The target was a DUF3343 domain-containing protein from Eubacteriales, possibly just one domain of it.

Target sequence: MEYIITFESTSQAVQTERLLTDKGFKVRVMPLPSQINVGCGGCFRLEEQDLEGALRVLSDHQIGGIQVFQKTIVNKRTNYRLYPVNTQEEIEKDEE

Starting nanobody, numbered sequentially along the chain: EVQLVESGGGLVQAGGSLRLSCVASGITLEDSYTAWYRQPPGNERDWVATIGGEDALYADSVKGRFTVSRDNAKNTLYLQMNSLEPEDTATYYCWDYDTDIWGQGTLVTVSS

The two are predicted to dock like this:
Amino acid sequence: MEYIITFESTSQAVQTERLLTDKGFKVRVMPLPSQINVGCGGCFRLEEQDLEGALRVLSDHQIGGIQVFQKTIVNKRTNYRLYPVNTQEEIEKDEE
Amino acid sequence: EVQLVESGGGLVQAGGSLRLSCVASGITLEDSYTAWYRQPPGNERDWVATIGGEDALYADSVKGRFTVSRDNAKNTLYLQMNSLEPEDTATYYCWDYDTDIWGQGTLVTVSS
């Protein structure tokens, strides 16, 4: 399952790429799919395994203004569904 | 076997232009996201530009000066670099998202 993280600016996306790759995540700035009409023109593509950890790093570094989309395939078409993110409360409690 | 081979690097004066090529084999660039990165001497690789489908995205430092493009029939990725500055000096790499494969790189040196 693939997820999309959007950013408010390309500068934020680039700085976040460096942060996440420094922590071992495999993310790269990618063009935003045309079906997603929010944020800047750049995004990250993440697999489900990496989403929670990446969001925690973003939260720890006070990186806001993001949205998360879930990539789905419906009738042979790629769709993007807004993925509700409740990261601060859930991430902190899961670690204990 | 998957390979990406960059070429076109060299020495160029500030304000000059250069076009880099990345020829792919073993993968089809049309079906993937591919990118240019650069590594200045003694530094980490920095993102330059990404192309996927017909869309392209650029780092702010190169926007308006660099153009990424792809020739699907030749399975080749291009980077047209105009108005080159000394800070553009780096080894330029092409990279493919799906395979996570990097080329060997091509050195660009921009003299002041």

All structures and outcomes here were computational predictions of the interface, not measurements.

The first mutant, p.Thr50Asn in CDR2, was probably a worse binder than the starting nanobody. Neither could be placed on the target with confidence, so no contacts explained the difference, and Thr50 stayed.

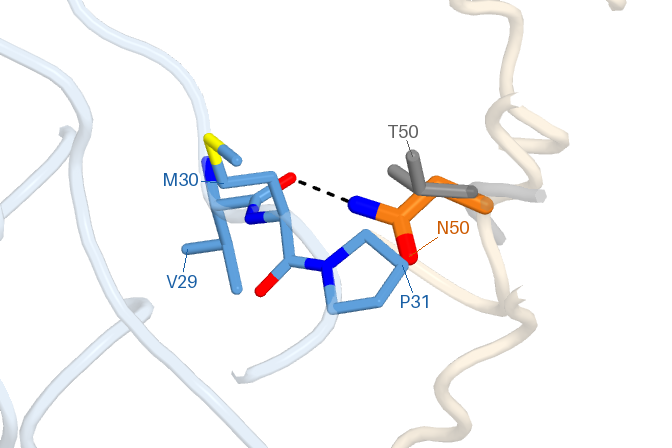
The p.Thr50Asn site near target Val29, Met30 and Pro31, with the old side chain gray, the new one orange and target residues blue. These views use one predicted model apiece and draw its polar contacts as dashes; some don't hold up in repeat predictions, and the text doesn't count them.

The binder was next altered by p.Tyr33Phe + p.Leu57Val, and its predicted grip tightened. A well-defined complex appeared, with Phe33 in CDR1 against target Met30, Pro31 and Arg45, and Val57 in CDR2 against Met30, Pro31 and Gly41. Both side chains seemed suited to this largely nonpolar loop, though their contributions could not be separated. This became the best design so far.

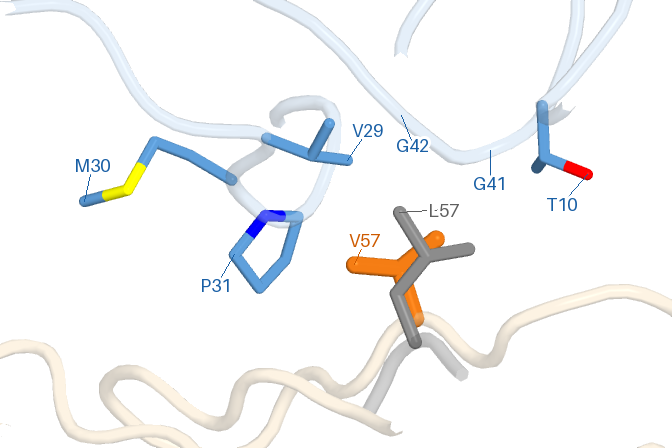
The p.Leu57Val site with target Val29, Met30, Pro31 and Gly41.

The effect of p.Ala56Thr in CDR2 was probably a wash. Alanine and threonine both only grazed target Pro31, so the added bulk and hydroxyl apparently found no use. Ala56 was retained.

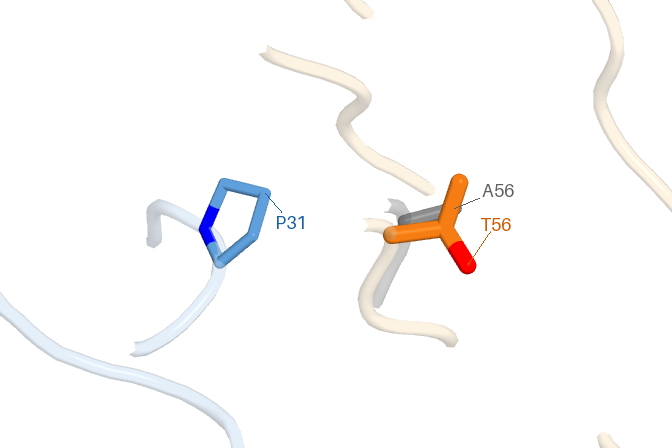
The p.Ala56Thr site beside target Pro31.

With p.Phe33Tyr + p.Glu54Ser + p.Ala56Pro + p.Val57Tyr in place, the nanobody was predicted to bind far worse and lost its defined placement. Glu54 and Ala56 had made little contact, whereas Phe33 and Val57 had both rested on target Met30 and Pro31. Tyrosines may have fitted poorly there, but no single substitution could be blamed, and all were dropped.

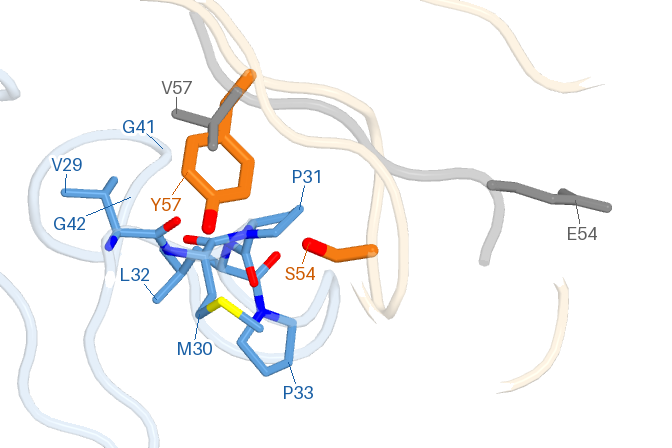
The p.Val57Tyr and p.Glu54Ser sites, superimposed on the earlier design's pose, with target Val29 through Pro33.

The CDR2 mutant p.Asp55Asn was probably a better binder. Aspartate had simply lain against target Pro31, while asparagine hydrogen-bonded to the Leu32 backbone and to Ser34. A neutral amide, able to donate hydrogen bonds, plausibly suited this uncharged stretch better than a carboxylate. Asn55 was carried forward.

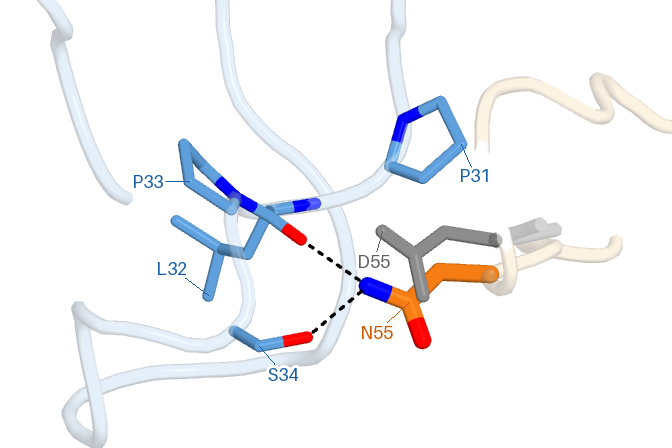
The p.Asp55Asn site with target Pro31, Leu32, Pro33 and Ser34.

Introducing p.Ile51Met + p.Tyr58Ala + p.Ala59Gly + p.Tyr97Lys greatly loosened the predicted grip, leaving no reliable complex. The three CDR2 residues had only brushed target Pro31 or Thr10, but Tyr97 in CDR3 had packed against Met30. Lysine would sacrifice that ring and bring positive charge near target Arg45, one possible cause among several. None was kept.

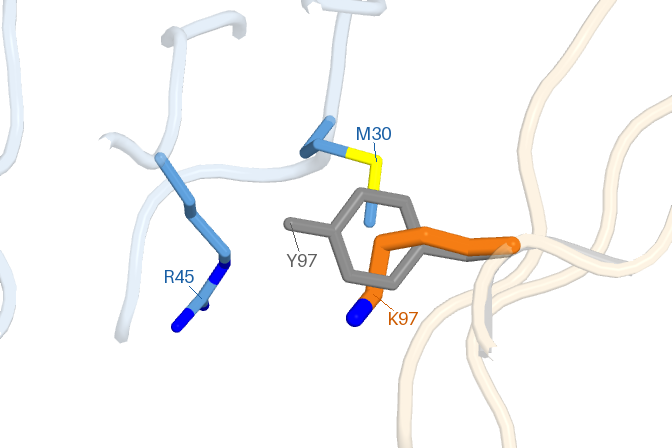
The p.Tyr97Lys site, superimposed on the earlier design's pose, with target Met30 and Arg45.

For p.Leu29Ile in CDR1, the prediction was an improvement. Neither side chain made steady contact with the target, although framework Glu44 gained a salt bridge to target Arg18. Any effect was presumably indirect, perhaps through the shape of CDR1. Ile29 joined the best design so far.

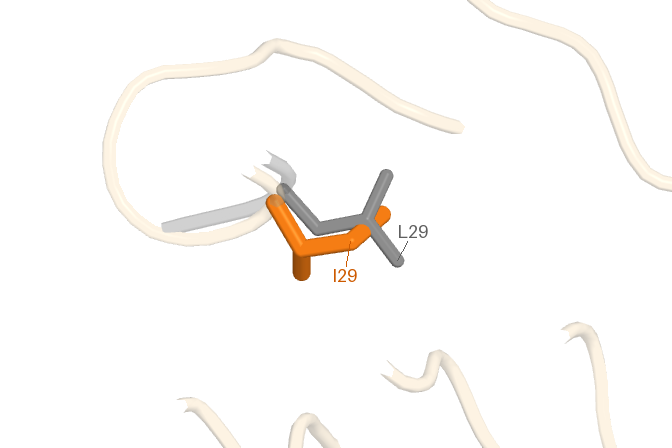
The p.Leu29Ile site, with no target residue close enough to draw.

Carrying p.Ile51Val + p.Glu54Asp + p.Val57Gly + p.Tyr97Leu, the nanobody was expected to bind far worse, with no dependable placement. Ile51 had been peripheral, but Glu54 had by now hydrogen-bonded to target Ser34, Val57 had covered Val29 through Pro31 plus Gly41 and Gly42, and Tyr97 had rested on Met30. Trimming all these side chains probably removed too much surface, and the mutant was discarded.

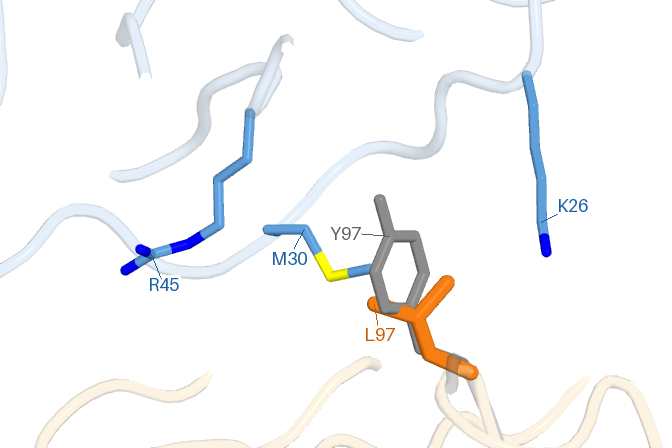
The p.Tyr97Leu site, superimposed on the earlier design's pose, with target Lys26, Met30 and Arg45.

The single CDR2 substitution p.Gly52Ser probably made a much worse binder. Glycine had just reached target Pro31, and with serine the complex was no longer well defined. Among these neighbors there may have been no room for a side chain, so Gly52 stayed.

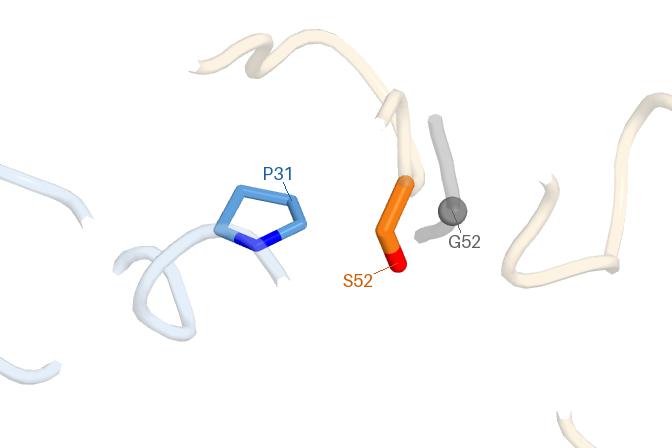
The p.Gly52Ser site beside target Pro31.

When CDR1 was altered by p.Phe33Asp + p.Thr34Leu, the modelled grip loosened. Asp33 kept contact with target Met30 and formed a salt bridge with Arg45, but gave up the ring's packing on Pro31. Residue 34 made no steady contact either way. Framework Tyr37 gained a hydrogen bond to target Glu17, while Val57 lost target Val29. The polar gains apparently did not repay the lost packing, and the pair was set aside.

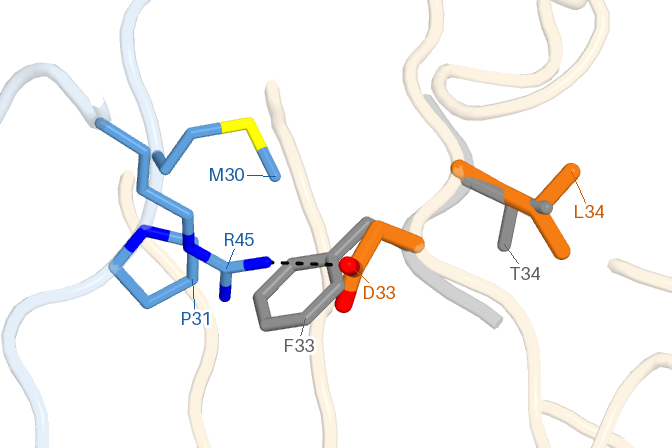
The p.Phe33Asp and p.Thr34Leu sites with target Met30, Pro31 and Arg45.

The combination p.Phe33Asp + p.Thr34Leu + p.Thr50Ala + p.Gly52Ser was a probable improvement. Asp33 again touched target Met30 and paired with Arg45, and Leu34 grazed Met30. Ser52 now packed on Pro31 and also hydrogen-bonded to Arg45. Ala50 kept Met30 but gave up threonine's contact with Pro31 and its hydrogen bond to the Val29 backbone. That backbone bonded instead to framework Trp47, while binder Tyr37 and Asp46 engaged target Glu17 and Arg18, respectively. Val57 again lost Val29.

The serine alone and the CDR1 pair alone had each been unfavorable, so context mattered. Smaller residues at 33 and 50 may have made room for serine, which in turn covered Pro31. All four substitutions were carried forward.

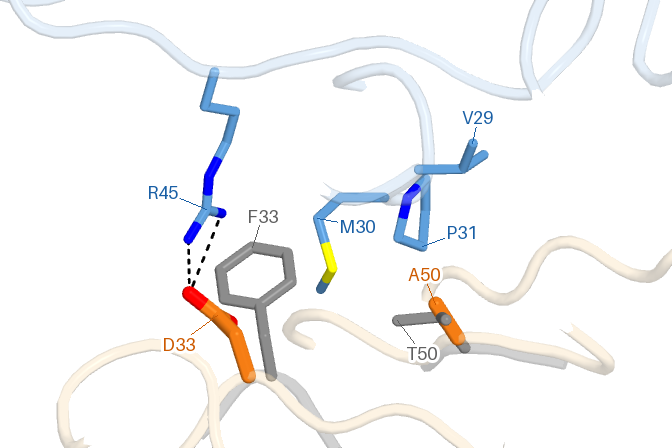
The p.Phe33Asp and p.Thr50Ala sites with target Val29, Met30, Pro31 and Arg45.

With p.Leu34Asn, the nanobody plausibly bound the target less well. Both residues only skimmed target Met30, so the contacts did not explain the loss. Leucine may have supported the nanobody's own packing better, and it was retained.

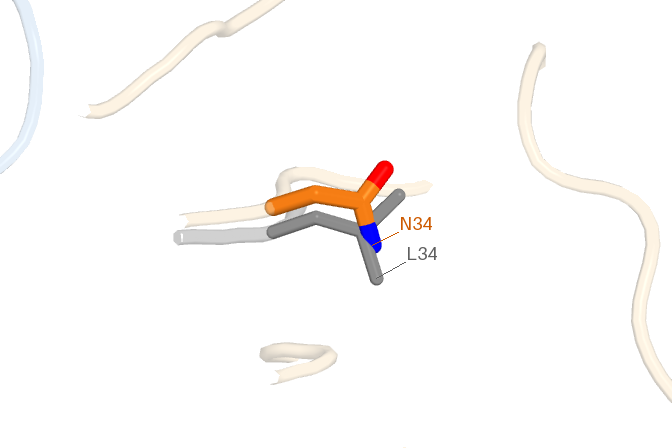
The p.Leu34Asn site, with no target residue close enough to draw.

The mutant p.Ile51Val + p.Ser52Thr + p.Val57Ile + p.Tyr97Thr was probably a far worse binder and had no reliable placement. Ile51 had been marginal, but Ser52 and Val57 had both met target Pro31, and Tyr97 had lain across Met30 and Arg45. Crowding at Pro31 and loss of the ring were both credible causes, and none of these substitutions was kept.

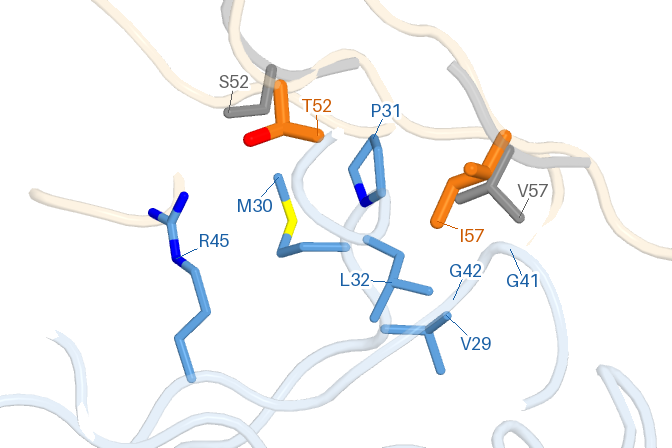
The p.Val57Ile and p.Ser52Thr sites, superimposed on the earlier design's pose, with target Met30, Pro31, Gly41 and Arg45.

Altering the binder by p.Asp33Tyr + p.Ser52Val sharply loosened its predicted hold, and the complex became uncertain. Asp33 and Ser52 had supplied a salt bridge and a hydrogen bond to target Arg45. Their bulkier replacements removed both the charge and the serine hydroxyl, probably adding crowding as well. The pair was dropped.

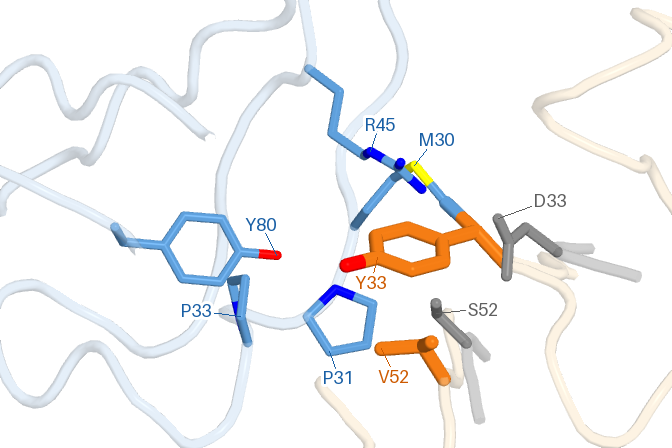
The p.Asp33Tyr and p.Ser52Val sites with target Met30, Pro31 and Arg45.

For p.Val57Thr, a large impairment was predicted. Threonine still met target Pro31 but lost Gly41, and a new contact between binder Ala50 and Pro31 did not compensate. Because threonine is nearly valine's shape, the likely cost was a hydroxyl in a nonpolar contact. Val57 stayed.

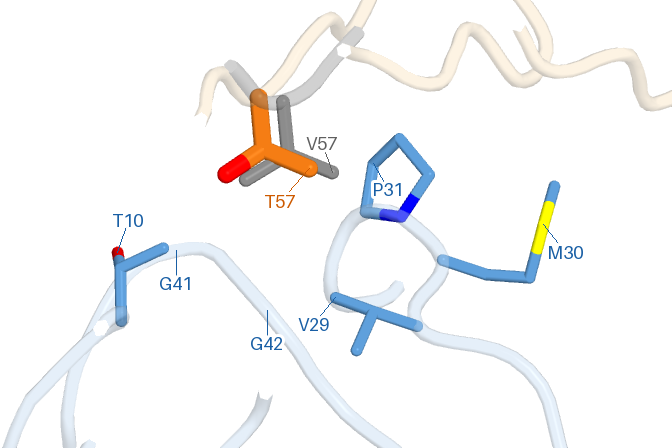
The p.Val57Thr site with target Met30, Pro31, Gly41 and Gly42.

With p.Asn55Ser in place, the nanobody plausibly bound about as well as before. Serine kept the packing on target Pro31 but lost the hydrogen bond to Ser34, which suggested that this bond was dispensable here. The earlier gain at 55 may have owed more to removing aspartate's charge. Asn55 was retained.

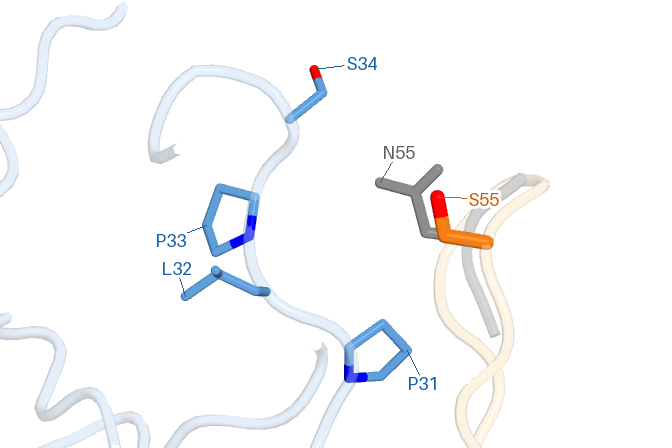
The p.Asn55Ser site with target Pro31, Leu32, Pro33 and Ser34.

The mutant p.Ala50Tyr was probably a much worse binder. Alanine had sat against target Met30, and with tyrosine no convincing complex formed. The ring was presumably too large for a space that had accommodated alanine or threonine, so Ala50 stayed.

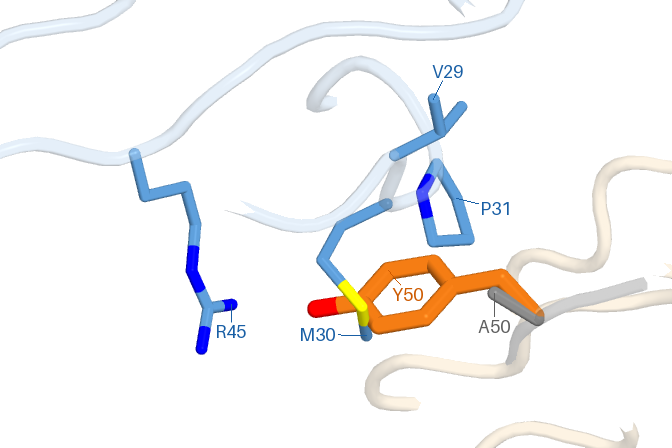
The p.Ala50Tyr site, superimposed on the earlier design's pose, with target Val29, Met30, Pro31 and Arg45.

The substitutions p.Asp33Ser + p.Tyr97Trp loosened the predicted grip considerably. Ser33 lost the salt bridge to target Arg45 and only brushed Met30, while Trp97 kept Met30 and Arg45 and also reached Arg28. Binder Asp98 picked up the bridge to Arg45 and Asp100 touched target Lys26, but Ser52 and Asn55 lost their hydrogen bonds to Arg45 and Ser34. New CDR3 contacts apparently could not replace the CDR1 and CDR2 network, and neither substitution was kept.

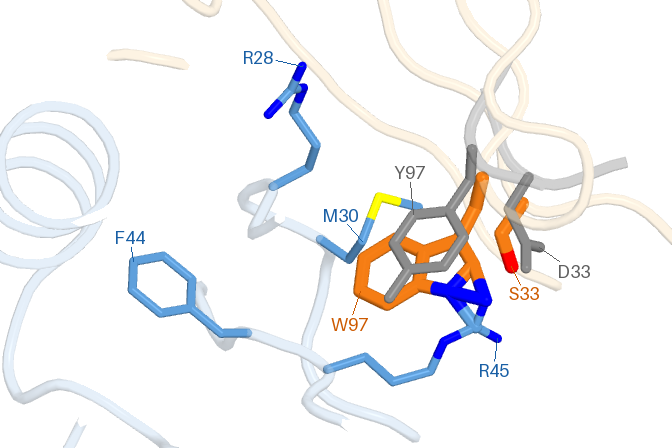
The p.Tyr97Trp and p.Asp33Ser sites with target Arg28, Met30 and Arg45.

The best design overall therefore carried p.Leu29Ile + p.Tyr33Asp + p.Thr34Leu + p.Thr50Ala + p.Gly52Ser + p.Asp55Asn + p.Leu57Val relative to the start. It had a confidently modelled interface and was predicted to bind far better than the starting nanobody.

Final sequence: EVQLVESGGGLVQAGGSLRLSCVASGITIEDSDLAWYRQPPGNERDWVAAISGENAVYADSVKGRFTVSRDNAKNTLYLQMNSLEPEDTATYYCWDYDTDIWGQGTLVTVSS

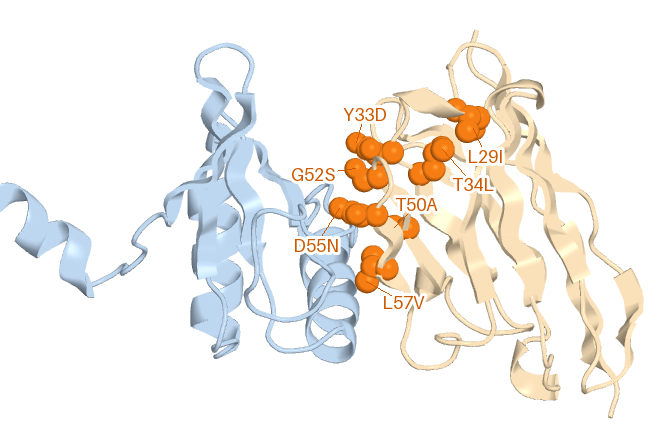
The whole final complex, with the target pale blue, the binder pale orange and side chains differing from the start as orange spheres.

Overall, the predictions favored close, mostly nonpolar packing around target Met30 and Pro31, with polar partners for the nearby arginines. On the binder, that meant a small residue at 50, valine at 57 and a neutral asparagine or serine at 55. Asp33 and Ser52 shared target Arg45, but were favored only as a set with Leu34 and Ala50. Tyr97 covered Met30 and Arg45, though it was never changed alone, and Ile29 seemed to help indirectly.

Unchanged binder residues completed the interface. Glu44 and Asp46 paired with target Arg18, Tyr37 hydrogen-bonded to Glu17 and Arg28, Trp95 rested on Arg28, and Trp47 packed against Thr10, Val14 and Val29. The predictions argued against a large ring at 50, a hydroxyl at 57, asparagine at 34 and, less directly, stripping target Arg45 of its partners at 33 and 52.